# Shaping a minibinder against a Saccharopolyspora DUF3558 protein

The target, a DUF3558 domain-containing protein from Saccharopolyspora: MFGLSACTGGGSSAGGGEETSSAPTSASSGSGLAGFNPCTFFKPEELTSFGVSTQSKDFTQVSFQPGCEWTGEKQTIGLQKNAEETVQSLGKGGGFDEFTPTTVAGREAAKMLTAGATGQGVCNYVVSAGGGIVLYQITGAMRDSVADPCGELKKIADQTASRLPE

The starting minibinder, 79 residues long: NKRLFIEFLLKLLRILVVLLAENPEFDDKKPKEFFKEVMKIFNEIVGDDDEDLEEYVRESIEELSWEYRYRKRKYRERQ

Co-folded model of the target and the binder:
């Protein structure tokens, strides 16, 4: 009757099964992310190995950067997508405490700290995917709960990013 | 209580962030120093005895840093 049960679940669609190659795969707009769902990306055993709950929560820092996060005792892991940026365009825009180009699972990527984030127990890795970017994030429960937030996050990204849309 | 006070301050900060993003005198170094000082102030208010509040503050300030960056870019595109 309220159809709400079906419609409210729309954001949980499995992105991995959407091999819709008919989408413009060579477009620079990141359209290959349209079917990607950050909230179903990580496997339960991966989340457990990261020390976080398998229950996700919405994690949308800005409206064009939807995603989910998973919280554990020492850290929260986040995953977001942004179809409007590339690693290069994000880096050119500046305004980060740090933006260090790197490679993740053979993809163009960057380690990134937002303005003011240095020393606060947070880190980001932005990874090229589907013509846009996917953003991995770690946040320590306390600013010193995780000894090396960027190192921990890099391991998670290296382990999982091969499954991101091309 | 402390959480409600923090939430109120973050709302005021969001308004300020929008104004600063549209201020051409607020150049490259000022945003980084601004958010560094904001983080320091909020860390002092929170203290070190509430993990949920600490995490909330860090995530909220990072969100505002993204908002600032986005609004600054859009402002520049309109000029």

The site was a set of target strands bordered by loops and a short stretch of helix. The binder's helix 3 ran across it, from the target's Met142 and Arg143, over the polar Asn124 and Gln137, to a hydrophobic patch around Leu90, Phe96, Met112 and Leu135. Binder helix 2 rested against the loop holding the target's Ala115 and Gln120.

All structures and outcomes here are computational predictions, and none was measured experimentally. Each mutant was built on the incumbent, the best design up to that point, and compared with it.

## Helix 3 and the middle of the site

The E67D change shortened a helix 3 glutamate that only grazed the target's Val62. The mutant scored about level with the incumbent and was not kept. Aspartate made the same glancing contact, suggesting that little depended on this side chain's length.

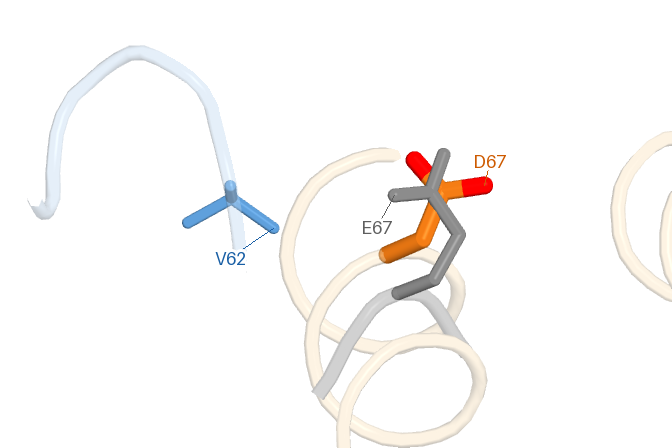
E67D beside the target's Val62, with the old side chain in gray, the new one in orange and target residues in blue. In every panel, a dashed line is a polar contact in that particular model; some don't hold up in repeat predictions, and the text doesn't count them.

M39K and E62M came together. Met39, on helix 2, had leaned on the target's Gln120, while the binder's Glu62 had hydrogen-bonded to the target's Thr114, Asn124 and Gln137. This was a far poorer predicted binder. The model could not place it on the target with confidence, so there were no reliable contacts to read. Methionine cannot reproduce glutamate's hydrogen bonds, a plausible cost, but the new charge at position 39 might also have been responsible.

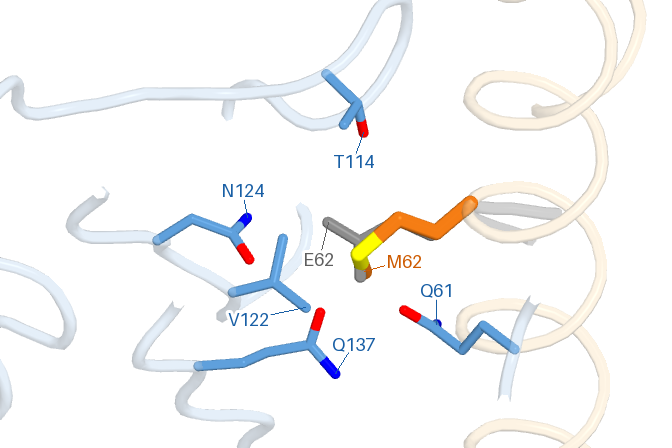
E62M among the target's Gln61, Thr114, Val122, Asn124 and Gln137.

R58S cut back a well-connected helix 3 residue. Arg58 had hydrogen-bonded to the target backbone at Gln120, Gly140 and Ala141, and packed against Val122, Met142 and Arg143. The predicted binding was essentially unchanged, and arginine stayed. Serine merely brushed the target's Gln120 and Val122. Elsewhere, however, the binder's Lys36 formed a salt bridge with the target's Asp97, and its Gly47 backbone bonded to the target's Arg143, which may have compensated.

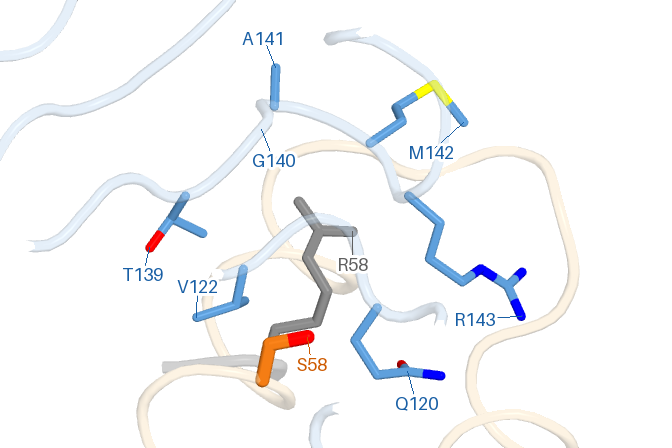
R58S with the target's Gln120, Val122 and the stretch from Thr139 to Arg143.

R58H put a ring in place of the same arginine and its backbone bonds. The mutant scored far below the incumbent. Histidine bonded to the target's Gln120 but lost Gly140 and Ala141. Since serine had lost those too, missing bonds alone could not explain the drop. Perhaps a rigid ring fitted badly in a space that could accept either a long, flexible side chain or a very small one.

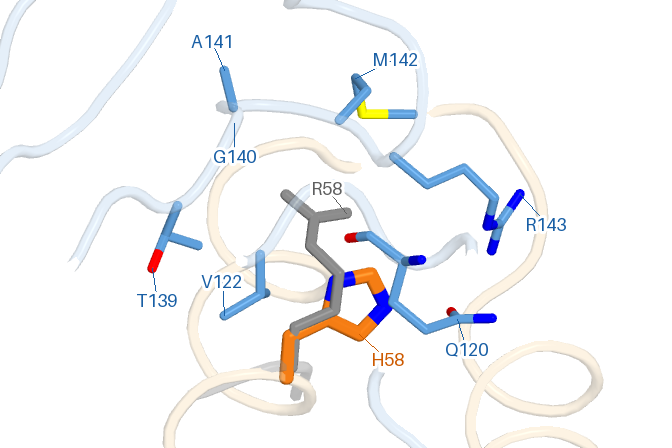
R58H near the target's Gln120, Val122, Gly140 and Ala141.

## Along the flanks of helix 3

The next mutant combined E51A, S65N and R69M. On the binder, Glu51 had rested on the target's Ala141 and Met142, and Ser65 had skimmed its Thr114 and Ala115. Arg69 had bonded to the target backbone at Leu90 and Gly94 and lain against Phe96. The combination was neither superior nor inferior by the score, and was set aside. Ala51 kept the Met142 contact and Met69 kept Phe96, while Asn65 packed against Thr114 and bonded to the Ala115 backbone. That gain may have offset the lost arginine bonds.

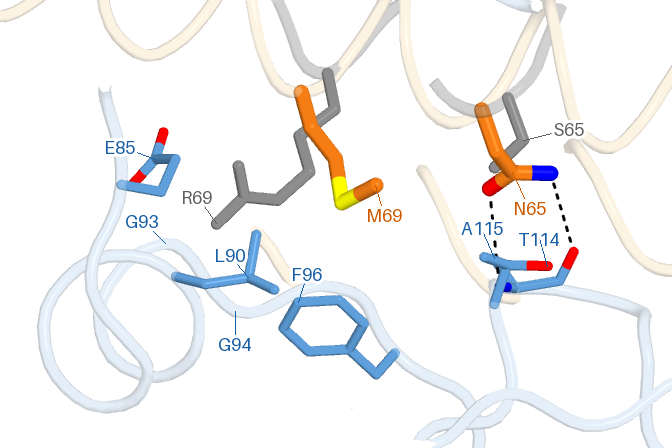
R69M and S65N with the target's Leu90, Gly94, Phe96, Thr114 and Ala115.

E59Q neutralized a binder glutamate lying close to the like-charged target Glu69, and S65E lengthened the serine beside the target's Thr114 and Ala115. The result was a comparable predicted binder, so the incumbent held. Gln59 turned the likely repulsion into a hydrogen bond, and the binder's Glu65 bonded to the Ala115 backbone. Meanwhile, binder Phe35 left Ala115 and binder Arg69 lost its bond to the target's Leu90, possibly cancelling the local gains.

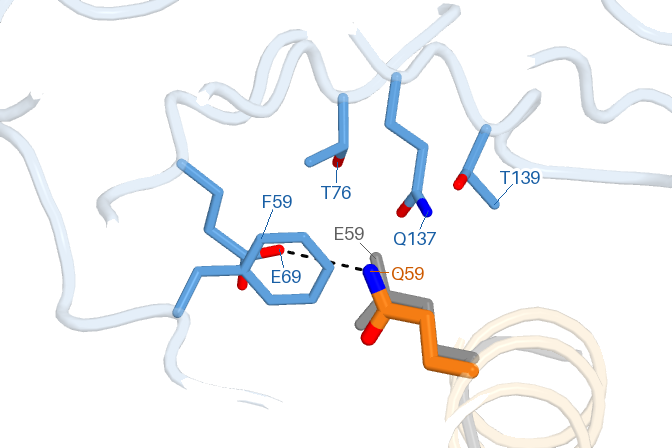
E59Q with the target's Phe59, Glu69, Thr76, Gln137 and Thr139.

Y70M replaced a helix 3 tyrosine that lay against the target's Phe64. By the score, the mutant was inferior. Methionine still reached Phe64, so the contact alone did not account for the difference. A flat ring probably matched that aromatic partner better than a flexible chain did.

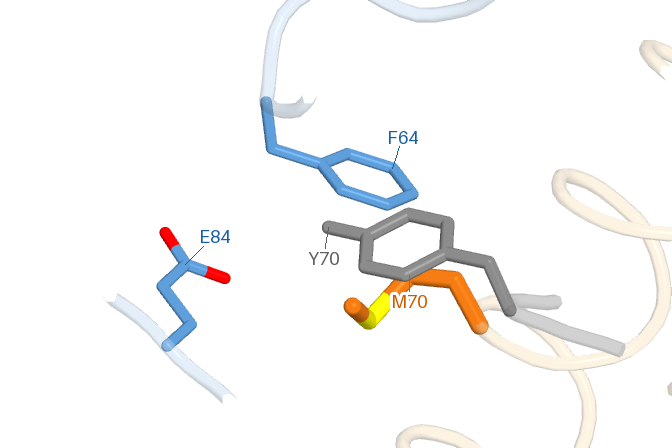
Y70M with the target's Phe64 and Glu84.

In the binder loop before helix 3, D48M changed an aspartate that had scarcely met the target's Met142. It scored much the same as the incumbent and was dropped. The new methionine did pack against Met142, but a hydrophobic contact from a potentially mobile loop may have been worth little.

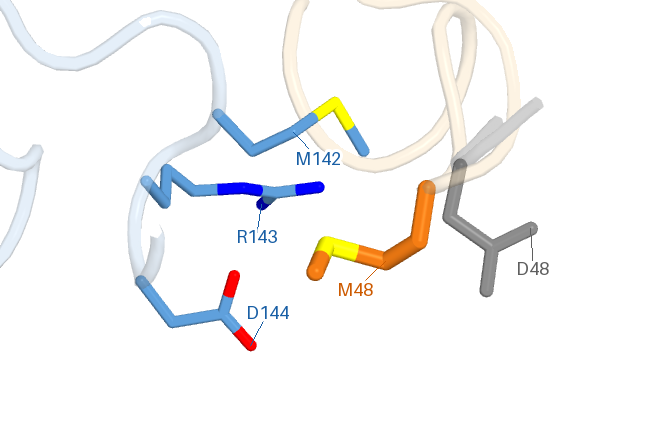
D48M beside the target's Met142, Arg143 and Asp144.

## The central side chains and their helix 2 neighbors

F35I was paired with R58Q. Phe35, on helix 2, had covered the target's Ala115, and Arg58 had tied together the target's Gln120, Gly140 and Ala141 backbones. The pair made a much poorer predicted binder. Ile35 still touched Ala115, whereas Gln58 packed against the target's Gln120 and Val122 without the backbone bonds. The binder's Glu62 also let go of Asn124 and Gln137. As with histidine, a medium-sized residue at position 58 may have taken up room without replacing arginine's bonds, although F35I could have shared the blame.

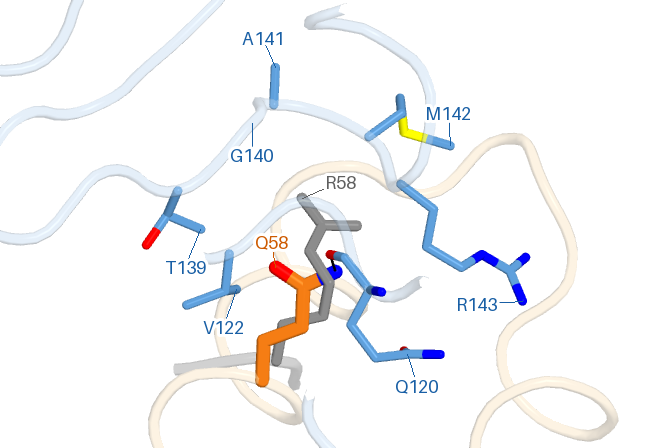
R58Q facing the target's Gln120, Val122 and residues Thr139 to Arg143.

W66N exchanged the large ring on helix 3 for a small amide. Trp66 had hydrogen-bonded to the target's Gln61 and covered Leu90, Phe96, Met112, Thr114 and Leu135. This mutant scored below the incumbent. Asparagine made only faint contact with the target's Gln61, Gln65 and Thr114, and the likely cost was leaving the hydrophobic patch uncovered.

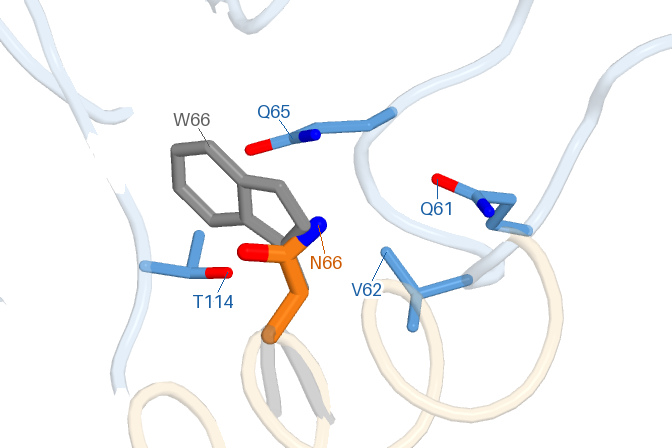
W66N near the target's Gln61, Val62, Gln65 and Thr114, with the old binder laid onto the new pose.

M39I, E62D and R69K were all chemically conservative. The binder's Met39 had touched the target's Gln120, its Glu62 had bonded to Thr114, Asn124 and Gln137, and its Arg69 had held the Leu90 and Gly94 backbone. Together the changes proved inferior by the score. Ile39 added contact with the target's Gly116, and Lys69 preserved the backbone bonds. Asp62 bonded to the target's Gln61 and Thr114 but no longer reached Asn124 or Gln137. That shorter reach was a reasonable suspect, though it was not tested alone.

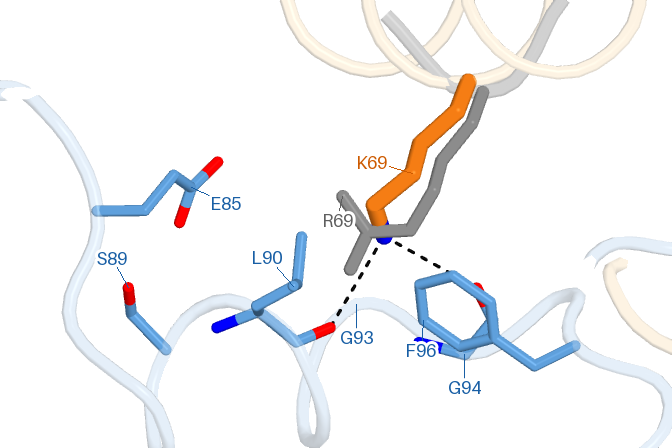
R69K with the target's Glu85, Ser89, Leu90, Gly93, Gly94 and Phe96.

## Helix 2 and the glycine-rich loops

M39Y placed an aromatic ring where the binder's methionine had met the target's Gln120. The mutant scored above the incumbent and took its place. Tyrosine kept that contact and spread over the target's Gly116 and Ala117. Such small residues leave the backbone accessible, and a broad ring probably covered it well. The gain came even though the binder's Glu62 lost its bond to the target's Gln137.

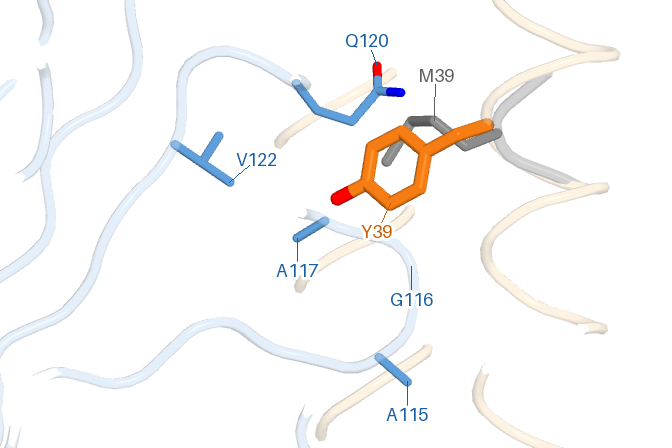
M39Y against the target's Ala115, Gly116, Ala117, Gln120 and Val122.

P31N, K32R and R76L were then added to the Tyr39 design. On helix 2, Pro31 had grazed the target's Ala115 and Lys32 had packed against it, while Arg76 on helix 3 had just reached the target's Gly93. This was a better predicted binder, and all three changes were carried forward. Arg32 extended to the target's Phe96 and Asp97, and the binder's Asp28 gained a bond to the Gly95 backbone. Asn31 touched the target only lightly, and Leu76 made no lasting contact. A closer fit of helix 2 seemed the likely explanation, but no single change could be credited.

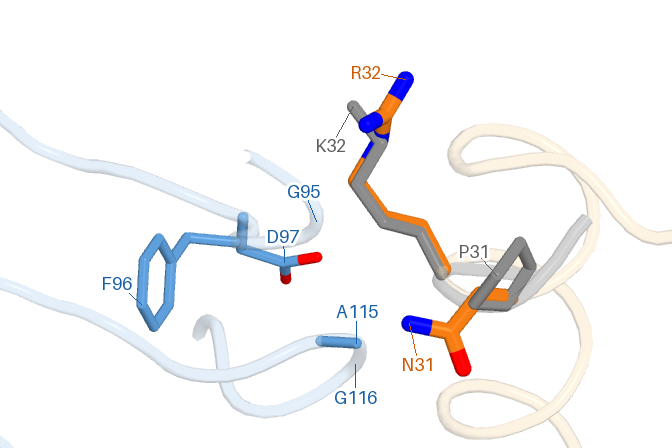
K32R and P31N with the target's Gly95, Phe96, Asp97, Ala115 and Gly116.

## The loop contacts and the hydrophobic patch

N31Q, Y39T and W66F altered both binder helices. Asn31 had brushed the target's Gly95 and Ala115, and Tyr39 had covered Gly116, Ala117 and Gln120. Trp66 had bonded to the target's Gln61 and packed against Gln65, Leu90, Met112 and Leu135. The mutant scored on a par with the incumbent, which remained. Gln31 bonded to the Gly95 backbone, Thr39 retained only Gln120, and Phe66 settled against the target's Val62, Gln65, Met112 and Leu135. Gains and losses may have balanced.

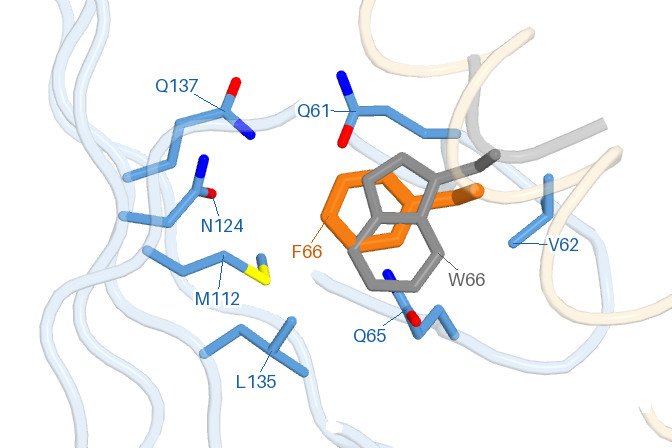
W66F among the target's Gln61, Val62, Gln65, Met112 and Leu135.

K36M and E67L made two charged binder residues hydrophobic. Lys36 had only skirted the target's Gly116, as Glu67 had its Val62. Predicted binding hardly moved, and neither change was kept. Both replacements stayed at the fringe, presumably burying too little surface to matter.

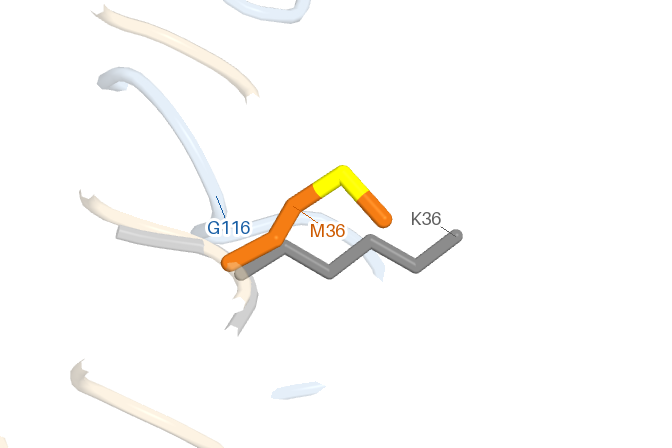
K36M next to the target's Gly116.

N31Q and W66F were also tried with Tyr39 left in place. Again they replaced the binder asparagine near the target's Gly95 and the tryptophan bonded to its Gln61. The mutant was superior by the score and became the incumbent. Gln31 packed against the target's Gly95 and Ala115, while Phe66 covered its Val62, Gln65, Met112 and Leu135. The bond from tryptophan thus appeared dispensable, though the two changes were never separated. Only position 39 distinguished this mutant from the Thr39 version, further supporting tyrosine there.

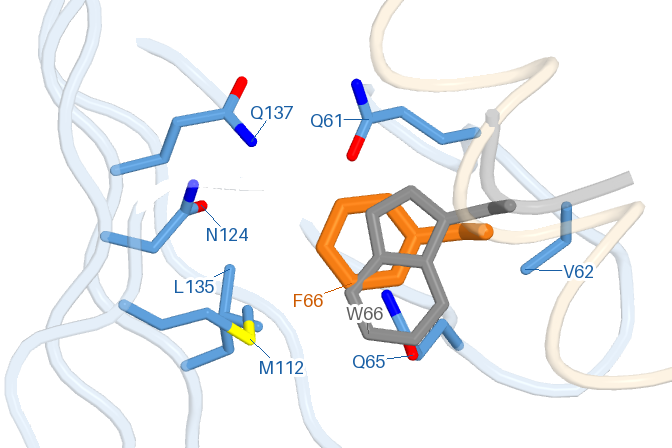
W66F with the target's Val62, Gln65, Met112, Asn124, Leu135 and Gln137.

## The whole interface

That last mutant was the best overall: NKRLFIEFLLKLLRILVVLLAENPEFDDKKQREFFKEVYKIFNEIVGDDDEDLEEYVRESIEELSFEYRYRKRKYLERQ

Relative to the start, it carried P31Q, K32R, M39Y, W66F and R76L. It was a far better predicted binder, with a confidently modelled interface.

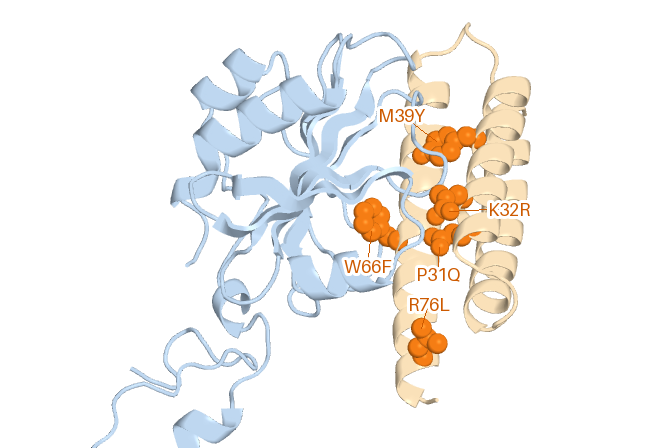
The final complex, with the target in pale blue, the binder in pale orange and side chains that differ from the start as orange spheres.

The predictions favored aromatic rings at binder positions 39, 66 and 70: tyrosine over the target's Gly116 to Gln120 loop, phenylalanine or tryptophan on Met112 and Leu135, and tyrosine against Phe64. They also favored Gln31 and Arg32 near the target's Gly95, Phe96 and Ala115, although these were tested only alongside other changes.

Between those contacts, the modelled interface relied on long polar side chains, with binder Arg58 bonding to exposed target backbone and binder Glu62 reaching Thr114 and Asn124. Serine was tolerated at position 58, and changes at the peripheral positions 36, 48 and 67 made little difference. The predictions argued against histidine at 58, a small polar residue at 66 and methionine at 70. Less certainly, since they came in combinations, they also disfavored glutamine at 58 and a shorter or nonpolar side chain at 62.